# Tuning a minibinder against a DUF1788 protein

The target is a DUF1788 domain-containing protein from Natrialbaceae: MDERAERDGGSLQSGADEPGSPETRREDDALEGHELPREVREAVPDWEDPYLDRVSARLMHSYDLEKDVRVGSEQFDLYGELRVESSKHLFHPSVTYANHHMREFLYADRRAGISVADVERLVDLGHELADERVEASDQHRATEFTFVLVVPELPEEVRTFVDGFTDRTLLKYGFHGHYEIHCCVVAPDEEAVVSSARTEIGGAFALWDPLEEPRGGILGRLSGLFSR

The starting design is an 81-residue minibinder: MEIVILKIRLGNEELEITEEDRKVVEELLKQIKEGNPKYETENYEVLSYNKESTKKYDKYRLNVLDKETKEIYEITVIVEK

A model of the two together, with the target as the first chain:
Amino acid sequence: MDERAERDGGSLQSGADEPGSPETRREDDALEGHELPREVREAVPDWEDPYLDRVSARLMHSYDLEKDVRVGSEQFDLYGELRVESSKHLFHPSVTYANHHMREFLYADRRAGISVADVERLVDLGHELADERVEASDQHRATEFTFVLVVPELPEEVRTFVDGFTDRTLLKYGFHGHYEIHCCVVAPDEEAVVSSARTEIGGAFALWDPLEEPRGGILGRLSGLFSR
Amino acid sequence: MEIVILKIRLGNEELEITEEDRKVVEELLKQIKEGNPKYETENYEVLSYNKESTKKYDKYRLNVLDKETKEIYEITVIVEK
Repeated sequence: MDERAERDGGSLQSGADEPGSPETRREDDALEGHELPREVREAVPDWEDPYLDRVSARLMHSYDLEKDVRVGSEQFDLYGELRVESSKHLFHPSVTYANHHMREFLYADRRAGISVADVERLVDLGHELADERVEASDQHRATEFTFVLVVPELPEEVRTFVDGFTDRTLLKYGFHGHYEIHCCVVAPDEEAVVSSARTEIGGAFALWDPLEEPRGGILGRLSGLFSR
Repeated sequence: MEIVILKIRLGNEELEITEEDRKVVEELLKQIKEGNPKYETENYEVLSYNKESTKKYDKYRLNVLDKETKEIYEITVIVEK
């Protein structure tokens, strides 16, 4: 399943193919889906789209996943929620631990094409969702609304727009953290991805690249960790 | 508590997971859930942790200090809900 594909040809028509490219690969990679308990893995929805099903195997390590959600007039093939709580020992006489909360709402959909106007509509939706879902507090650090569009081809004007895109809103002058709108456009057949500022989810969707331990994105949101 | 230890690392080295490790991790997680002033056993102390929560599980990444050797371990563990 996670093996490299050496043939040319799109992964569009085959869920068994690995969309690999030598110049985008990482050594010693592994898809870690089967590390989770079987009951957890089996609760993850099955997508008829083999590409999204493989992406879900990467995302299940951090996200609570649902298929086929509708938000306003938009429909998304894959939805995910990520909740992170961090605690760090402060070694301070009055305060033992610093606690911060972060959330991400992930919306991914396969589309026949994409325009800059399409991305702009999703950004507007992100702000509407933020009005509804951001739970600001003194422990809140970040809430992210991430839109991922999977397309056959990545238009140059969309790449340029997304690559330069950033949209962060401070809450209570930053005392309650911020929310952000993140955009990512993936063209698997072209082995291409573009992500907006601070958007690290693209790695999970870039099946032609191995997923490595914390480099940012879904796995990089956790702070300094040690084992044993 | 139903836990599954996914990984124990010391630096770049991934270590074998033993039954004693499971007992230590269970006790540390219990203290985290109880909100104790420190999260420790006789020989180990949690320096920090991240918890990723889904409807089905919590995934913890713990930074654990061995008080005797001063080595710091990274432990990834799933707690089923």

The site centres on a target strand running from L82 to H89. The binder's third strand lies alongside it, with L47, Y49, K51 and S53 making backbone hydrogen bonds to target H89, S87, E85 and R83. The binder's next loop and fourth strand meet the target's M60 to E66 stretch, while its fifth strand reaches target L36, P37 and F226. Every structure and binding effect here comes from computation, not measurement.

Each design mutates the best design so far, and its mutations are kept only if it ranks higher.

1. The first design combines R9F and K59D. Binder R9, on the first strand, grazes target E213 and F226, while binder K59, on the fourth, hydrogen bonds to the backbone of target H61. Between the start and this variant, the better predicted binder is the start. The variant cannot be placed on the target with confidence. Aspartate cannot donate lysine's hydrogen bond, which may explain the loss, though R9F could also contribute.

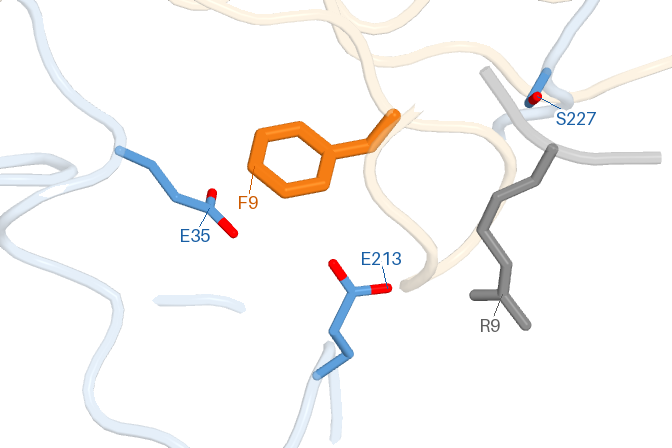
R9F near target E35, E213 and S227, with the variant laid onto the earlier pose, the old side chain in gray, the new one in orange and target residues in blue. The close-ups each come from a single predicted structure, whose polar contacts are dashed; the description keeps to bonds found in a majority of the models.

2. E74Y changes a fifth-strand glutamate that rests against target F226. The E74Y form is predicted to grip the target about as tightly as the start. The pose shifts and the tyrosine finds no lasting partner, which suggests that the original contact is worth little.

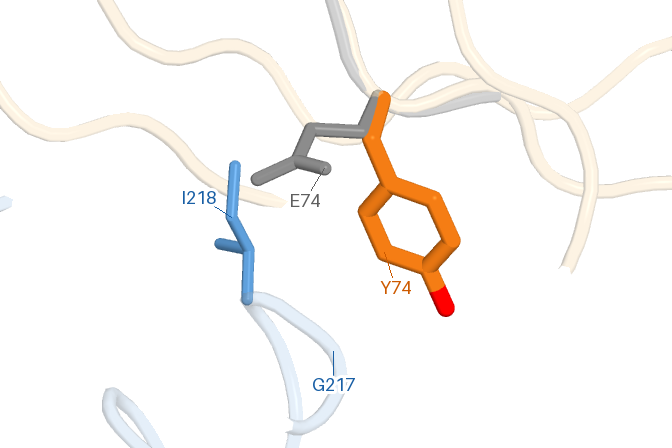
E74Y with target G217 and I218, the old binder laid onto the new pose.

3. K7L and N63M replace polar residues on the first and fourth strands, neither in steady contact with the target. The model says the pair leaves the interface about as strong as before. Binder M63 settles against target F226 and binder L7 brushes target H34, but in the shifted pose binder N50 loses its hydrogen bond to target S86. The gains and the loss may cancel.

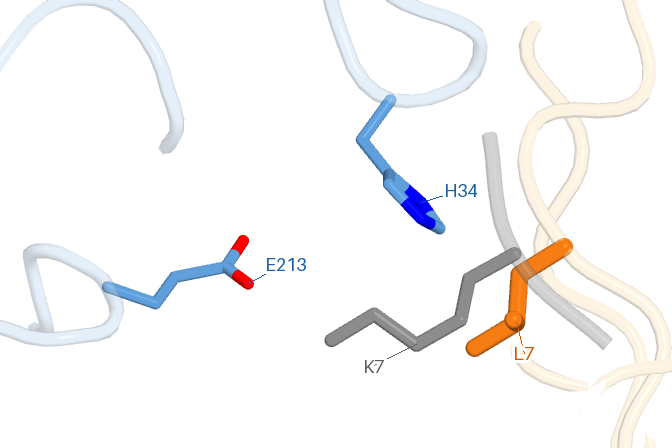
K7L with target H34 and E213.

4. Next come N50S and N63H. Binder N50, on the third strand, hydrogen bonds to target S86, while binder N63 has no regular partner. The variant shows essentially unchanged predicted binding. With the pose shifted, the serine touches target S86 without the hydrogen bond, and the histidine lies against target F226. This looks like the same trade as in design 3.

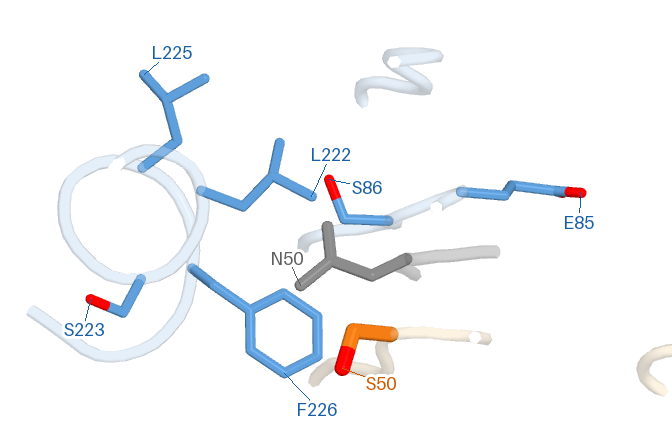
N50S among target E85, S86, L222, S223, L225 and F226.

5. K59Y, on its own, replaces the lysine that bonds to the backbone of target H61. When binding is computed, K59Y hurts it, and the start remains the best design so far. No reliable pose emerges, so there are no new contacts to inspect. Taken with design 1, this suggests that lysine's flexible reach and positive tip suit the spot better than a short acid or a bulky ring.

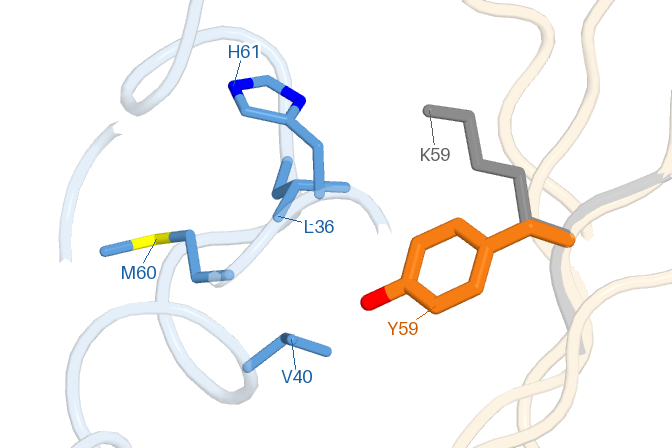
K59Y near target L36, V40, M60 and H61, the variant laid onto the earlier pose.

6. Y49E comes with L62V. Binder Y49 pairs its backbone with target S87 and also leans on that residue, while binder L62, on the fourth strand, makes no steady contact. Together they are predicted to be neutral for binding. The pose shifts, but the glutamate keeps the backbone bond and adds a hydrogen bond to target H89, which binder Y39 now touches too. Strand pairing runs through the main chain, which probably explains why such a different side chain is tolerated.

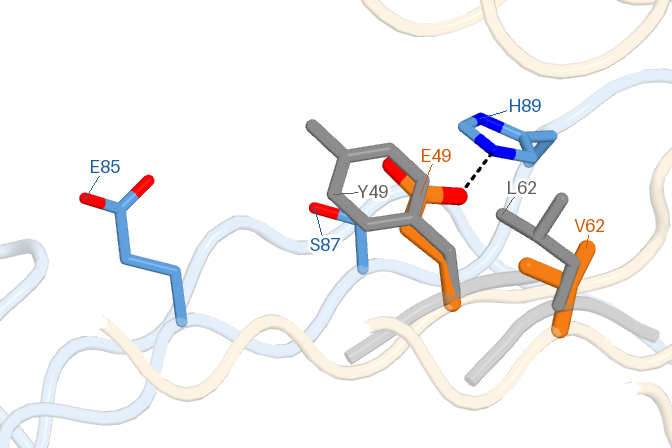
Y49E and L62V with target E85, S87 and H89.

7. D21G alters a helix residue with no stable target contact, and E74V replaces the glutamate beside target F226. Of the start and this variant, neither is predicted to be the clearly better binder. The variant takes a different pose, with the glycine skimming target L225 and the valine lacking a steady partner. As in design 2, the contact made by binder E74 appears dispensable.

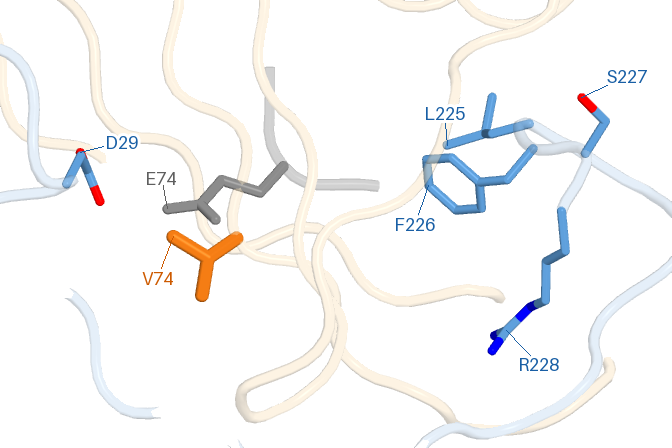
E74V with target D29, L225, F226, S227 and R228.

8. Y73F removes the hydroxyl from a fifth-strand tyrosine that has no consistent contact with the target. This form is expected to hold on about as tightly as the start. The phenylalanine is no more engaged than the tyrosine, a likely reason for the tie, although the shifted pose gives binder Y49 a hydrogen bond to target E85.

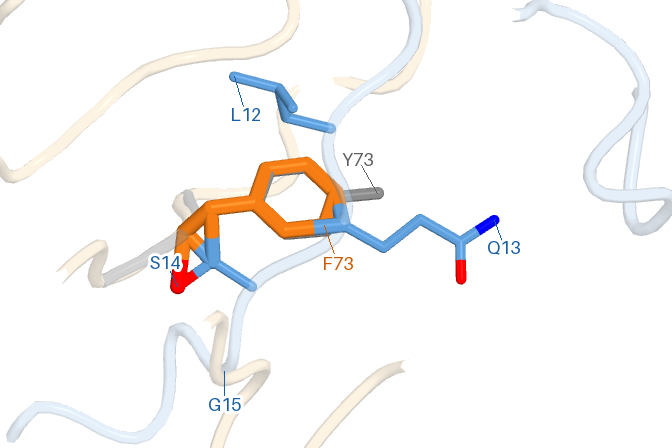
Y73F with target L12, Q13, S14 and G15, the old binder laid onto the new pose.

9. P37Y swaps a binder loop proline that lightly touches target T96 and Y97. In the model, the interface keeps roughly its strength. The pose shifts and the new residue makes a backbone hydrogen bond with target T96. A bond at the edge of a site competes with water, so it may bring little net gain.

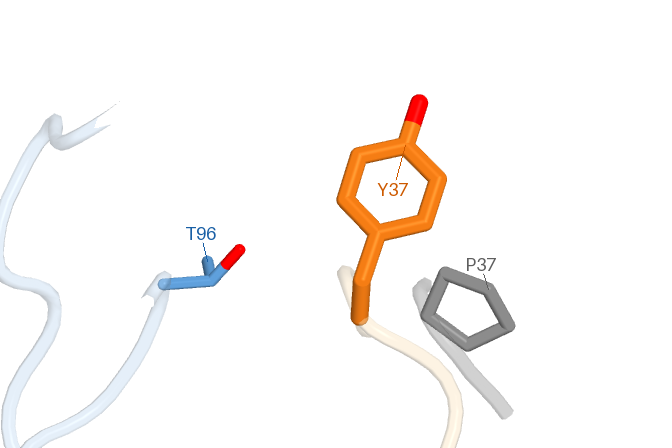
Binder mutation P37Y beside target T96.

10. I72S and Y73H change fifth-strand neighbours, neither of which steadily touches the target. Predicted binding is about unchanged, so the start is still the best design so far. The binder adopts a different pose in which the histidine meets target I218 and the serine stays unengaged. The new contact brings no evident benefit.

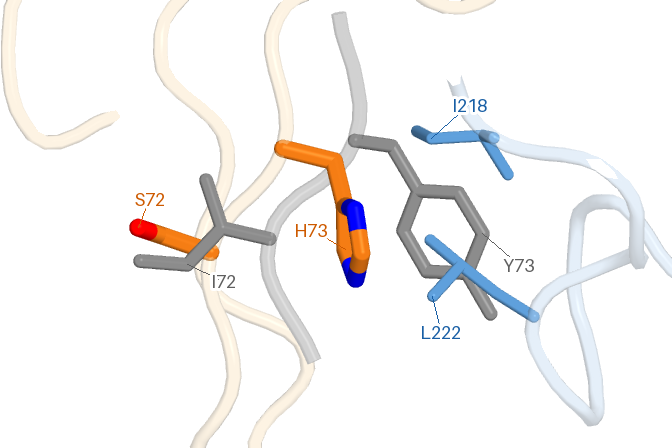
Y73H and I72S with target I218 and L222, the old binder laid onto the new pose.

11. N50D and T54M both sit on the third strand, where the asparagine bonds to target S86 and the threonine rests on target D64. In the calculation the pair helps binding, and this becomes the best design so far. The aspartate keeps the bond to target S86 and touches target V84, while the methionine stretches across target S62, Y63 and D64. The shifted pose costs binder K51 its salt bridge to target E85, and binder Y57 its bond to the backbone of target M60. Broader packing plausibly outweighs those losses, but neither mutation can take the credit alone.

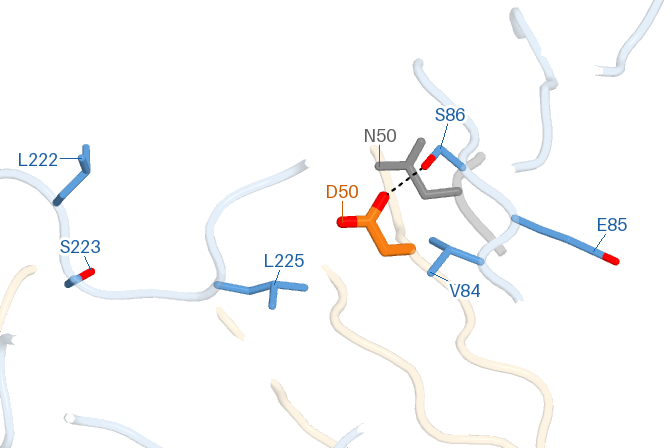
N50D among target V84, E85, S86, L222, S223 and L225.

12. With N50D and T54M in place, E52I replaces a third-strand glutamate lying against target S62 and L82. The mutation is predicted to be strongly beneficial for binding, and it is carried forward. Isoleucine touches the same two residues, so the likely difference is chemistry. Pressing a charged group against leucine means stripping away water with little in return, whereas isoleucine offers a matching hydrophobic surface and a branched shape that favors strands. As the pose shifts, binder Y49 gains a hydrogen bond to target E85 and binder D50 loses touch with target V84.

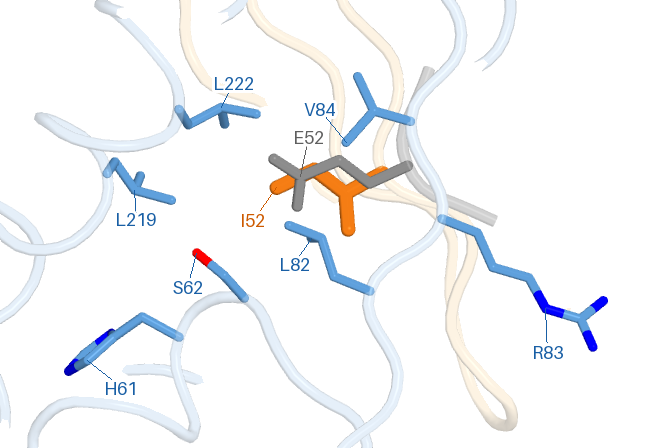
E52I among target H61, S62, L82, R83, V84, L219 and L222.

13. D50A and K51L change adjacent third-strand residues. The aspartate bonds to target S86 and now touches target F226, and the lysine pairs its backbone with target E85. The prediction favors the best design so far over this variant, so both mutations are dropped. In a shifted pose, leucine keeps the backbone pairing and leans on target E85, while alanine retains only the contact with target F226. Losing the bond to target S86 may matter, though designs 3 and 4 tolerate that alongside a new contact at binder position 63. Removing a positive charge beside target E85 could also be responsible.

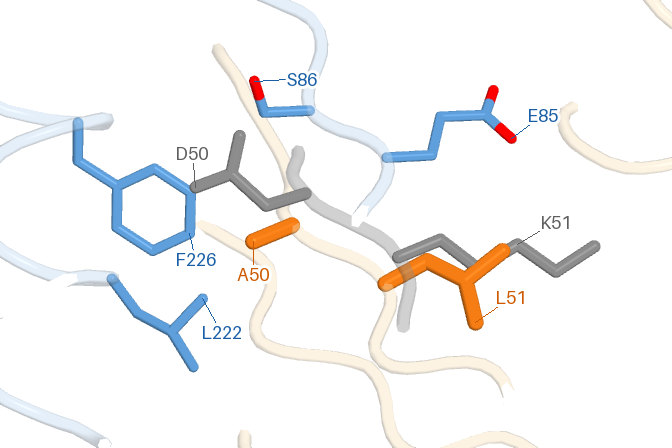
D50A and K51L with target E85, S86, L222 and F226.

14. Y57A is paired with E80L. The fourth-strand tyrosine sits against target V40, and the fifth-strand glutamate lies close to the similarly charged target E39. This form is predicted to grip the target more tightly and becomes the best design so far. The leucine packs against target P37, while the alanine only just reaches target V40. The pose shifts, bringing binder K56 against target E39 and V40, but also putting the acidic binder E2 near target E39. Trading a repelling charge for hydrophobic contact is a plausible cause, though the room left by the tyrosine may help too.

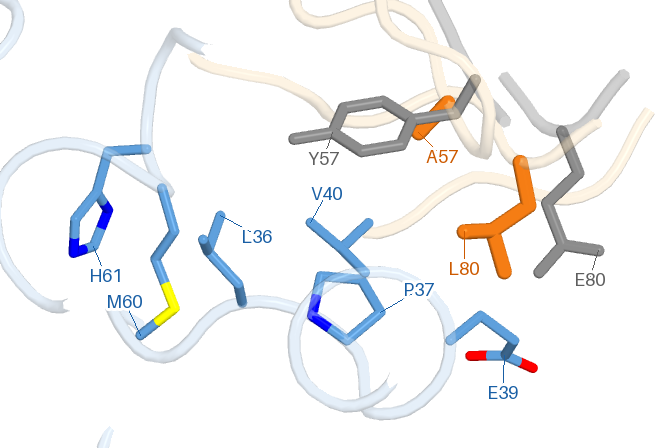
Y57A and E80L with target L36, P37, E39, V40, M60 and H61.

15. E14D shortens a second-strand glutamate that hydrogen bonds to target H34. The model leaves the interface about as strong as before, and the mutation is not kept. The aspartate gives up that bond and merely brushes target G20. In the shifted pose, binder D21 and V24 touch target L12, with D21 also bonding to its backbone. Either these contacts compensate or the original bond adds little.

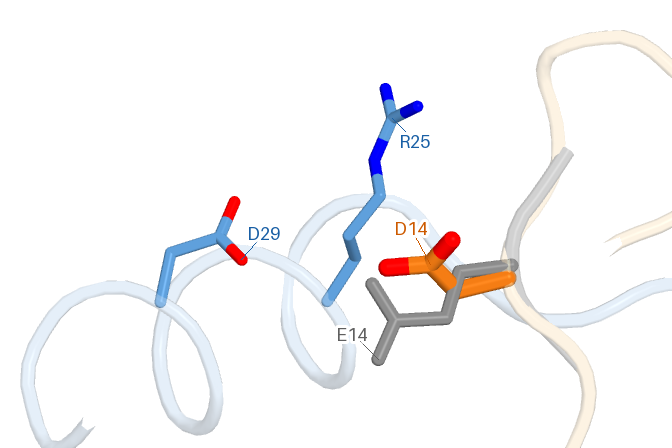
E14D with target R25 and D29, the old binder laid onto the new pose.

The best design overall is design 14, which carries N50D, E52I, T54M, Y57A and E80L and is predicted to bind far better than the start, with a confidently modelled interface. Its sequence is: MEIVILKIRLGNEELEITEEDRKVVEELLKQIKEGNPKYETENYEVLSYDKISMKKADKYRLNVLDKETKEIYEITVIVLK

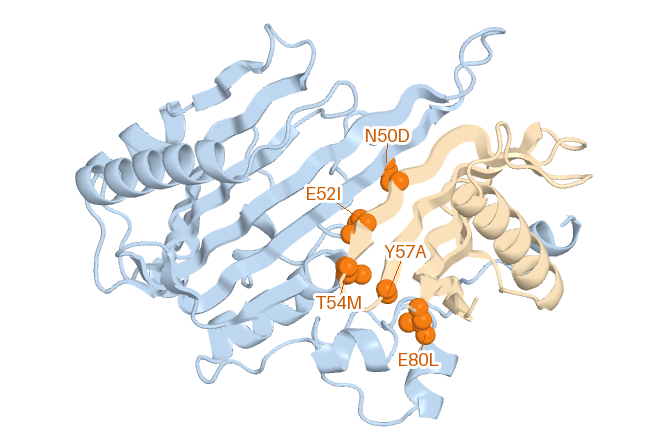
The whole final complex, with the target in pale blue, the binder in pale orange and side chains that differ from the start as orange spheres.

For this target, the predictions favor a binder strand whose positions 47, 49, 51 and 53 pair through the backbone with the target's R83 to H89 stretch. The clearest side-chain preference is at binder position 52, where hydrophobic isoleucine does far better than glutamate against target S62 and L82. On either side, the favored combination is an aspartate at 50, hydrogen bonding to target S86, and a long methionine at 54, lying over target S62 and D64.

Beyond that strand, the predictions favor keeping binder K59 for the backbone of target H61, and pairing a small residue at binder 57 with a hydrophobic one at 80, against target P37. They argue against an acid at binder 52, an aromatic or probably an acid at 59, and making both 50 and 51 nonpolar. An acid at binder 80, near target E39, is probably best avoided too. The changes tried at binder positions 7, 14, 21, 37, 49, 62, 63 and 72 to 74 make little predicted difference, even when they add a contact.